Single changes to a minibinder against TraB

The target was the conjugal transfer protein TraB from Streptomyces albidoflavus.

Target sequence: MSTDYSSVQRKLRILAKDMDNAAEDLAMMRRRMKADAGYALVTVDDLADANVSDSYVYLTGEVANQLGAAVTRVRDAQSAAEGGASAARAAGRVHRRKYGELHEIRTARTGSRGKTPKPGFFEE

Starting binder sequence: MDEFEKIIKEFDEKLEELEKKGENEEEKELNRIEGKALKGLRDKFEKIKKEEEKDIESFKKLGIKNLAKDLEKIKKEVEDSFIKIMKSLKDLVK

Folding the sequences together gives this model.
Amino acid sequence: MSTDYSSVQRKLRILAKDMDNAAEDLAMMRRRMKADAGYALVTVDDLADANVSDSYVYLTGEVANQLGAAVTRVRDAQSAAEGGASAARAAGRVHRRKYGELHEIRTARTGSRGKTPKPGFFEE
Amino acid sequence: MDEFEKIIKEFDEKLEELEKKGENEEEKELNRIEGKALKGLRDKFEKIKKEEEKDIESFKKLGIKNLAKDLEKIKKEVEDSFIKIMKSLKDLVK
């Protein structure tokens, strides 16, 4: 019984942590992709300047759009991982609110239920 | 079968397993939460691969081989990151 509550809490905590780690990895990759895309765009601009044709100007714009879209799609994946971590943590809070007090009561029992109350700390 | 497609297949098998599991309501809710998070990431990565392949093919048809090569590099980095993340998430379910 208590292992079921603790197991659910542990699995949700691990899921949230792993989703946060994934989001961090995607953030690092996004920064690297932005640098690589910036380098590629400088190269395309140099070619366009050398040719002055409308075809190269069009291609420069299309390359910028496609590289920017690729970076944005990675940011979307990062956001999905962050959302997964947030959802796992929210589920953990709900689960604890619903079952946490019962779990503490069950794990605090040590045997027969005597009628002698234990001394409290200025209470009970 | 390349490594990206292999990982996608393994991930889809995992999602299918999650849909079938659950001996009690707590296990079913945990499986739903995990399945939703995993499916969200899997869908985003599949979209990334699909759109990158489309963009690369477009640039090859336009004859801009250096730019297609740059896009292939970005696609490879995304695929490597997906594989790393999915392997880590598979360890979660031990």
């Amino acid at each position: 019984m208590s292992t079921d509550y603790s197991s659910v809490q542990r699995k949700l905590r691990i899921l949230a942590k792993d989703m946060d780690n994934a989001a961090e990895d995607l953030a690092m990759m996004r920064r690297r992709m932005k640098a690589d895309a910036g380098y590629a765009l400088v190269t395309v601009d140099d070619l366009a300047d050398a040719n002055v044709s409308d075809s190269y100007v069009y291609l420069t714009g299309e390359v910028a759009n496609q590289l920017g879209a690729a970076v944005t799609r990675v940011r979307d994946a990062q956001s999905a991982a962050e959302g997964g971590a947030s959802a796992a943590r929210a589920a953990g809070r709900v689960h604890r609110r619903k079952y946490g007090e019962l779990h503490e009561i069950r794990t605090a029992r040590t045997g027969s239920r005597g009628k002698t109350p234990k001394p409290g700390f200025f209470e009970e | 079968m390349d490594e990206f497609e292999k990982i996608i297949k393994e991930f889809d098998e995992k999602l299918e397993e999650l849909e079938k599991k659950g001996e009690n309501e707590e296990e079913k809710e945990l499986n739903r939460i995990e399945g939703k998070a995993l499916k969200g990431l899997r869908d985003k990565f599949e979209k990334i691969k699909k759109e990158e392949e489309k963009d690369i093919e477009s640039f090859k048809k336009l004859g801009i081989k250096n730019l297609a090569k740059d896009l292939e590099k970005i696609k490879k980095e995304v695929e490597d990151s997906f594989i790393k993340i999915m392997k880590s998430l598979k360890d979660l379910v031990k």

Every structure and verdict on binding below is a prediction from a modeled interface, not a measurement.

The first trial made the change K44->I in the binder's second helix. The starting design could not be placed reliably on the target, so K44 had no known partners. Put simply, the change was predicted to make the binder stick less tightly. The variant could not be placed either, leaving no contacts to explain the result, and the starting design remained the parent sequence.

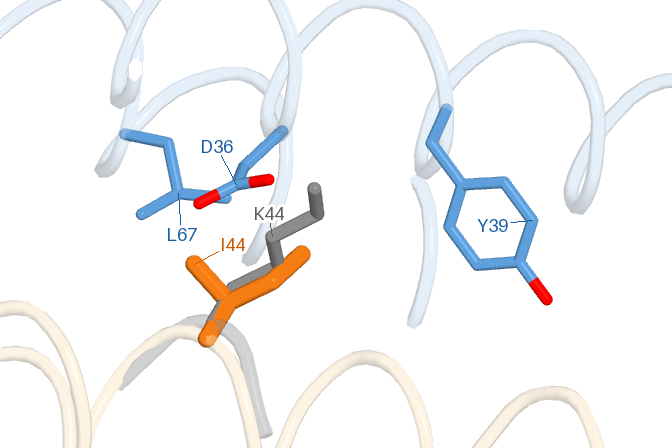
K44->I near target D36, Y39 and L67, with the old binder laid onto the new pose; the old side chain is gray, the new one orange and target residues blue. Dashes in these pictures mark polar contacts in a single prediction; the text counts only contacts that most of the models share.

Trial 2 tried E52->W in the same helix, again with no known partners for the old residue. Its modeled effect, relative to the parent sequence, was to reduce binding. The large aromatic ring brought no dependable binding mode, so the cause was unclear, and E52 stayed.

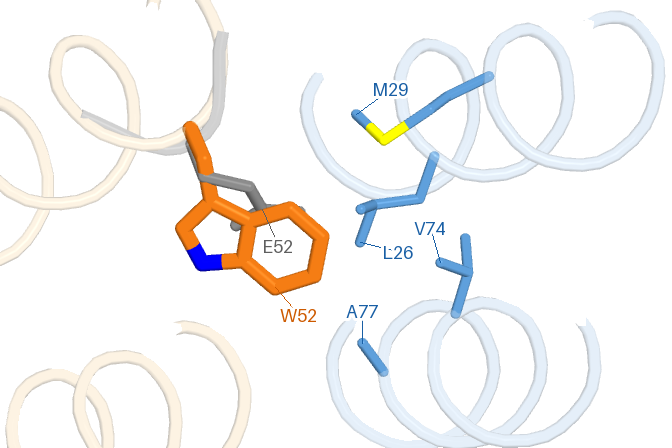
E52->W near target L26, M29, V74 and A77, with the old binder laid onto the new pose.

Trial 3 moved to the third helix with V78->T, where the valine's contacts were likewise unknown. The predictions suggested that this might render the binder far more potent. A well-defined complex appeared, with T78 resting against target M29. Threonine keeps valine's branched shape but trades a methyl group for a hydroxyl, which may have favored one way of docking, though this contact hardly explained so large an effect. The variant became the parent sequence.

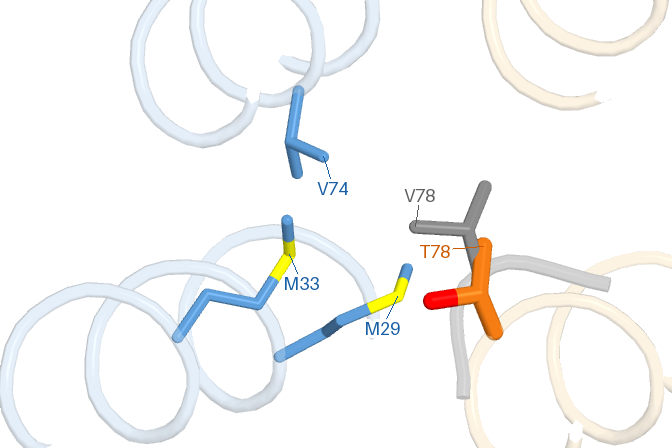
V78->T with target M29, M33 and V74.

Trial 4 made the change E52->N, at a glutamate that now just grazed target M33. The variant's affinity was estimated to be far lower than that of the parent sequence, and its placement became uncertain. Both replacements tried here removed a negative charge, which may have mattered more than the faint contact implied. E52 was retained.

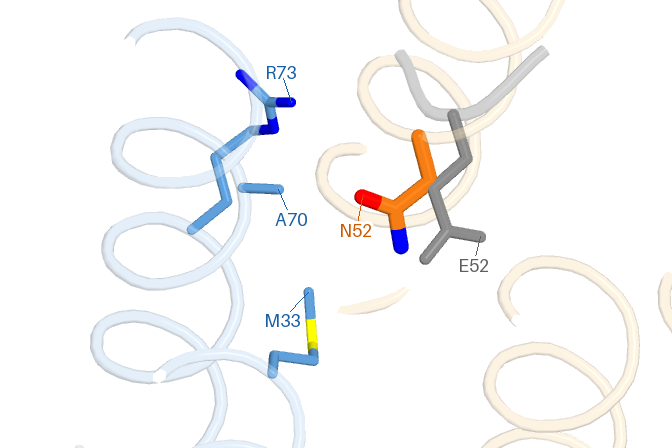
E52->N near target M33, A70 and R73, with the variant laid onto the parent's pose.

Trial 5 tested L41->D in the second helix, where the leucine lay against target M19, A77 and A81. In the model, the change appeared to compromise binding severely, and no reliable complex remained. Burying a charge among methionine and alanines is costly, so aspartate probably could not fill in for leucine. It was discarded.

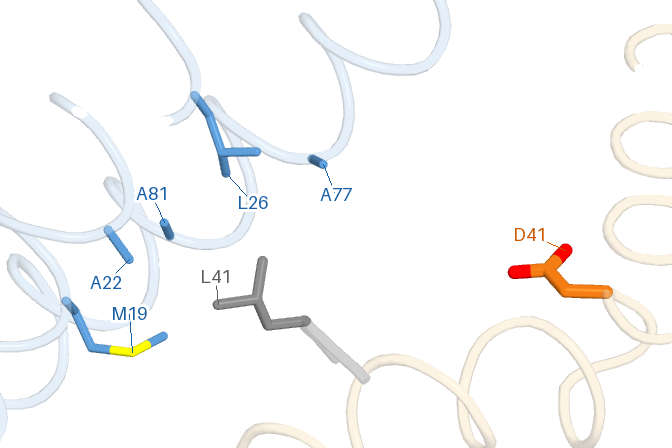
L41->D near target M19, A22, L26, A77 and A81, with the variant laid onto the parent's pose.

In trial 6, I85->V shortened a third-helix residue that touched target A22, D25 and L26. Put simply, the binder was predicted to stick far less tightly. It no longer settled into a clear position. Valine is just one carbon smaller, which suggested that this spot depended on a close hydrophobic fit. I85 stayed.

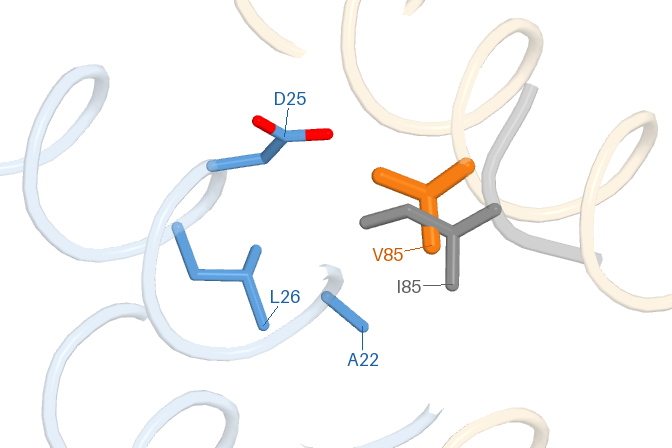
I85->V with target A22, D25 and L26.

Trial 7 made the change E51->Q in the second helix, where the glutamate leaned on target R73. What this did to computed binding was to reduce it sharply, leaving the docking uncertain. Glutamine has nearly the same shape but no charge, so attraction to the arginine was the likely loss. The parent sequence was kept.

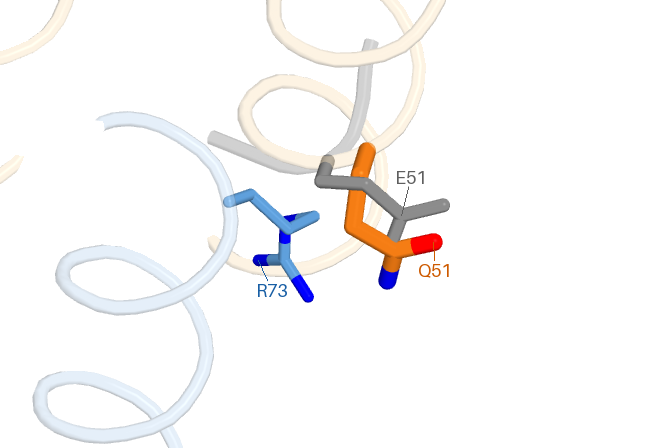
E51->Q with target R73.

Trial 8 tried S88->R in the third helix, replacing a serine that only brushed target D18. The model suggested that the change might make the binder more potent. R88 formed a salt bridge with target D25, while binder K84 lost its own bridge to that residue and binder F45 gained contact with target A77. A long, positive side chain plausibly suited this acidic stretch. The change was carried forward.

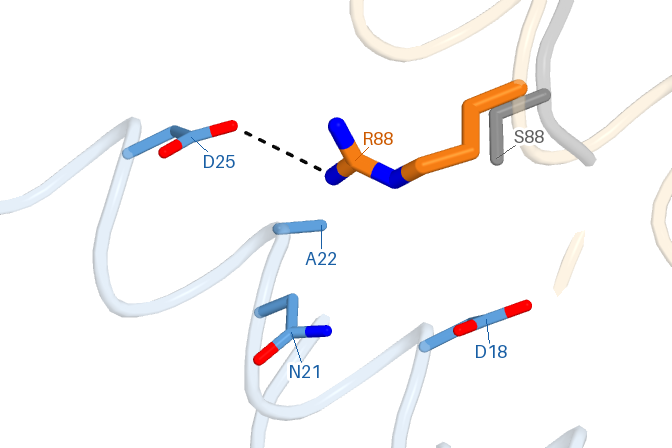
S88->R with target D18, N21, A22 and D25.

In trial 9, D55->T replaced a second-helix aspartate that formed a salt bridge with target R73. The variant's affinity was estimated to be far below that of the parent sequence. T55 lay against target Q66 and hydrogen-bonded to it, binder E51 took over the bridge to R73, and binder L67 met target A40. These gains apparently could not make up for having one less acid beside the arginine, and D55 stayed.

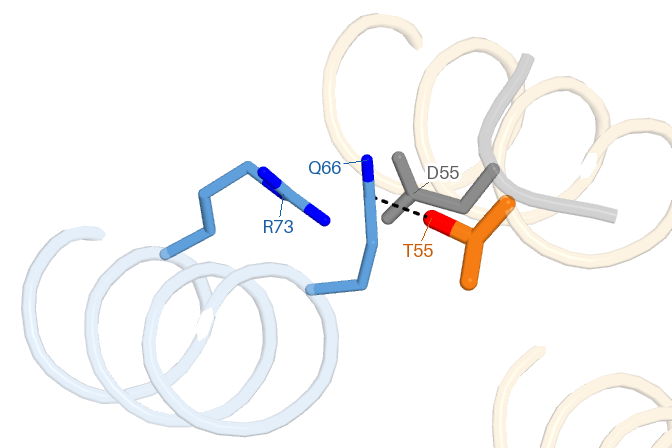
D55->T with target Q66 and R73.

Trial 10 tested E51->F, at the glutamate resting on target R73. The change appeared to compromise predicted binding badly. F51 still touched R73, but binder F45 lost target A77 and binder L89 lost target M19. Together with the glutamine result, this suggested that position 51 needed a negative charge as well as contact. The change was dropped.

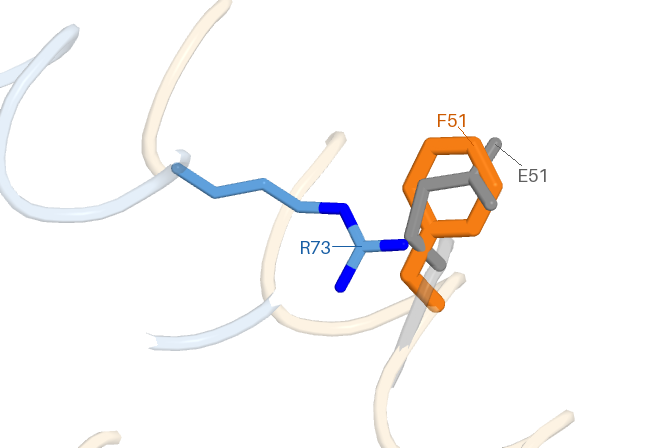
E51->F with target R73.

Trial 11 made the change S81->L in the third helix, where the serine touched target M29 and hydrogen-bonded to target R32. Put simply, the binder was predicted to stick far more tightly. L81 gave up that hydrogen bond but spread across target D25, L26 and M29, probably covering nonpolar surface that serine was too small to reach. Binder K84 regained its bridge to D25, and binder S58 hydrogen-bonded to target Q66. Binder F82 lost contact with M29, while binder I74 and E77 drew away from target D36, separating the two acids. This variant became the parent sequence.

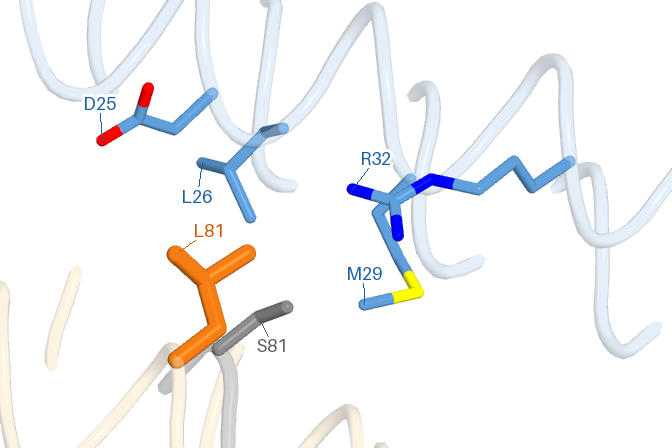
S81->L with target D25, L26, M29 and R32.

Trial 12 followed with L81->F, enlarging the residue that lay on target D25, L26 and M29. Its computed effect was to reduce binding greatly. F81 kept D25 and M29 and reached target M28 and R32, but missed L26. Binder F82 returned to M29, binder I74 and E77 were back beside target D36, and binder K44 lost target D76. The rigid ring probably could not fit where leucine did, and L81 was retained.

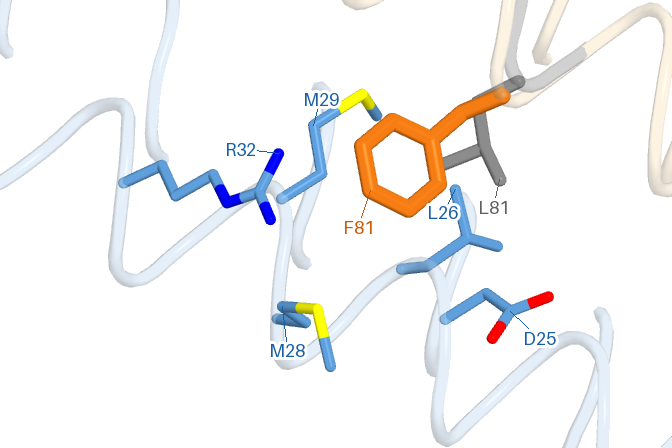
L81->F with target D25, L26, M28, M29 and R32.

Trial 13 tried L41->Y, at the leucine nestled against target M19, A77 and A81. According to the model, this might render the binder far less potent, and the variant had no trustworthy placement. With both a small acid and a large aromatic faring poorly, the site seemed to call for a medium-sized nonpolar residue. L41 stayed.

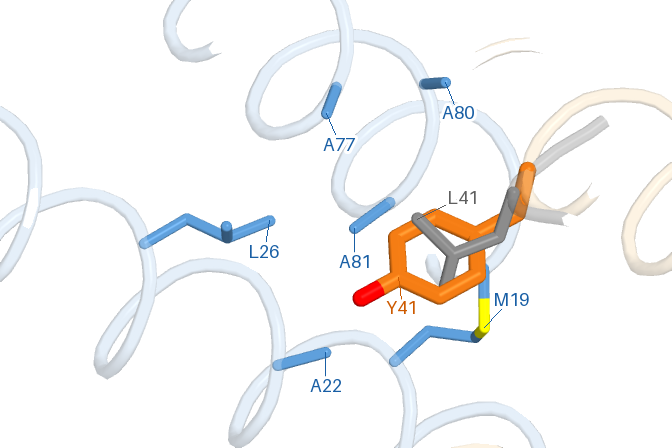
L41->Y with target M19, A22, L26, A77, A80 and A81.

In trial 14, G40->E added a side chain in the second helix, where glycine had only skimmed target A80. The variant's affinity was estimated to be close to that of the parent sequence. E40 also scarcely reached A80, so it probably faced solvent. The change was not kept.

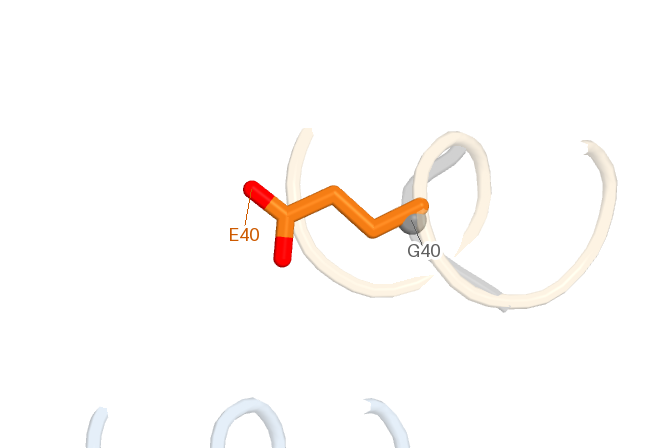
G40->E, with no target residue close enough to be drawn.

Trial 15 tested L92->N in the binder's tail, where leucine rested on target I14 and L15. The change appeared to be neutral in the predictions. N92 kept I14, lost L15 and hydrogen-bonded to target D18. At target K11, binder N31 gained a hydrogen bond and binder E34 a salt bridge, while binder L30 lost contact. Binder E26 also stopped resting on target H95. Polar gains seemed to balance lost packing, and the parent sequence stood.

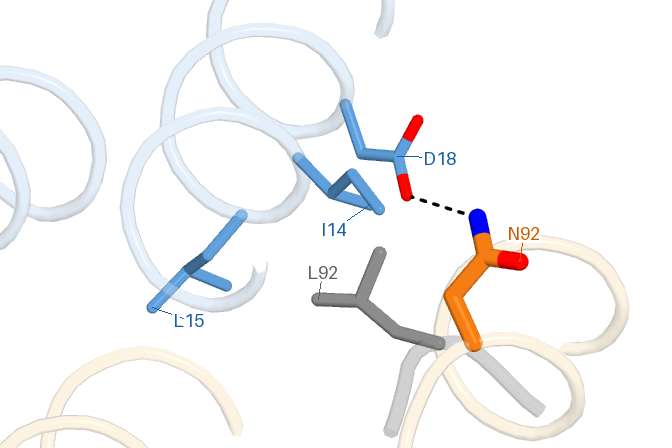
L92->N with target I14, L15 and D18.

Trial 16 made the change R88->Y. In the current parent sequence, the arginine no longer bridged to target D25 and only grazed target D18 and N21. Put simply, the binder was predicted to stick far less tightly. Y88 lay against D18 and hydrogen-bonded to the backbone of target A22, so the closer contacts did not explain the loss. Since arginine had also outdone serine, its charge near the target's acids probably mattered. R88 stayed.

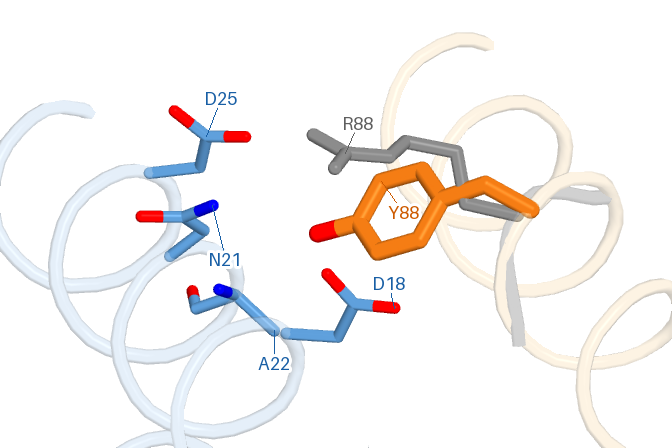
R88->Y with target D18, N21, A22 and D25.

Trial 17 tried E77->N in the third helix, where the glutamate made only glancing contact with target M29. What it did to modeled binding was essentially nothing. N77 was just as distant from M29, suggesting that this position contributed little. The parent sequence was unchanged.

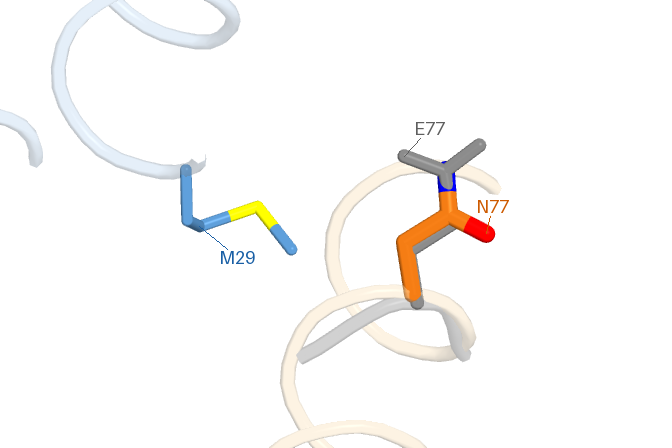
E77->N with target M29.

In trial 18, S58->D replaced a second-helix serine that hydrogen-bonded to target Q66. The predictions suggested that the binder might be about equally potent. D58 kept the hydrogen bond, which probably explained the tolerance, although binder E77 moved close to the like-charged target D36. The change was not adopted.

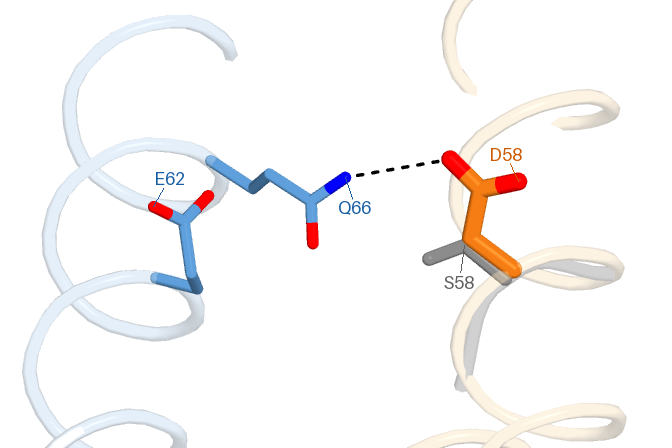
S58->D with target E62 and Q66.

The best design overall carried V78->T, S88->R and S81->L. It had a well-defined modeled interface and was predicted to bind far better than the starting design.

Final binder sequence: MDEFEKIIKEFDEKLEELEKKGENEEEKELNRIEGKALKGLRDKFEKIKKEEEKDIESFKKLGIKNLAKDLEKIKKETEDLFIKIMKRLKDLVK

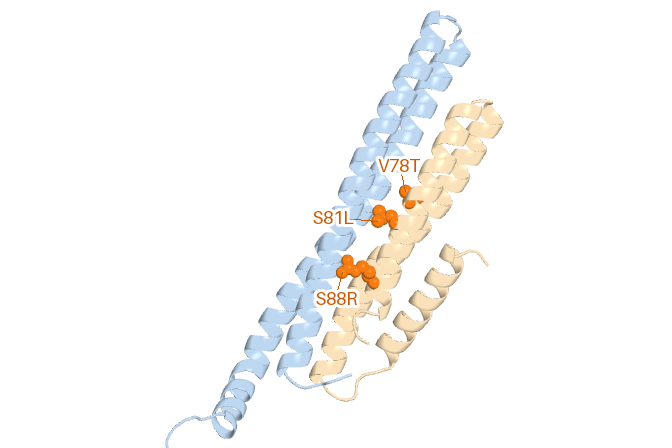
The whole final complex, with the target pale blue, the binder pale orange and the side chains that differ from the start as orange spheres.

Against TraB, the predictions favored a closely fitted nonpolar core on the binder's second and third helices. That meant leucine at 41 against target M19, A77 and A81, leucine at 81 and isoleucine at 85 around target L26, and threonine at 78 beside target M29. Around this core, they favored complementary charges: acids at binder 51 and 55 by target R73, and arginine at 88 near the target's acidic D18 and D25, with binder K84 bridging to D25. Glutamate was also preferred at 52, for less clear reasons.

The predictions argued against aromatic rings at 41, 51, 52, 81 and 88, a charge at 41, a shorter side chain at 85, and neutral replacements for the acids near R73. Binder positions 40, 58, 77 and 92 each tolerated the one polar change tried, without a predicted gain.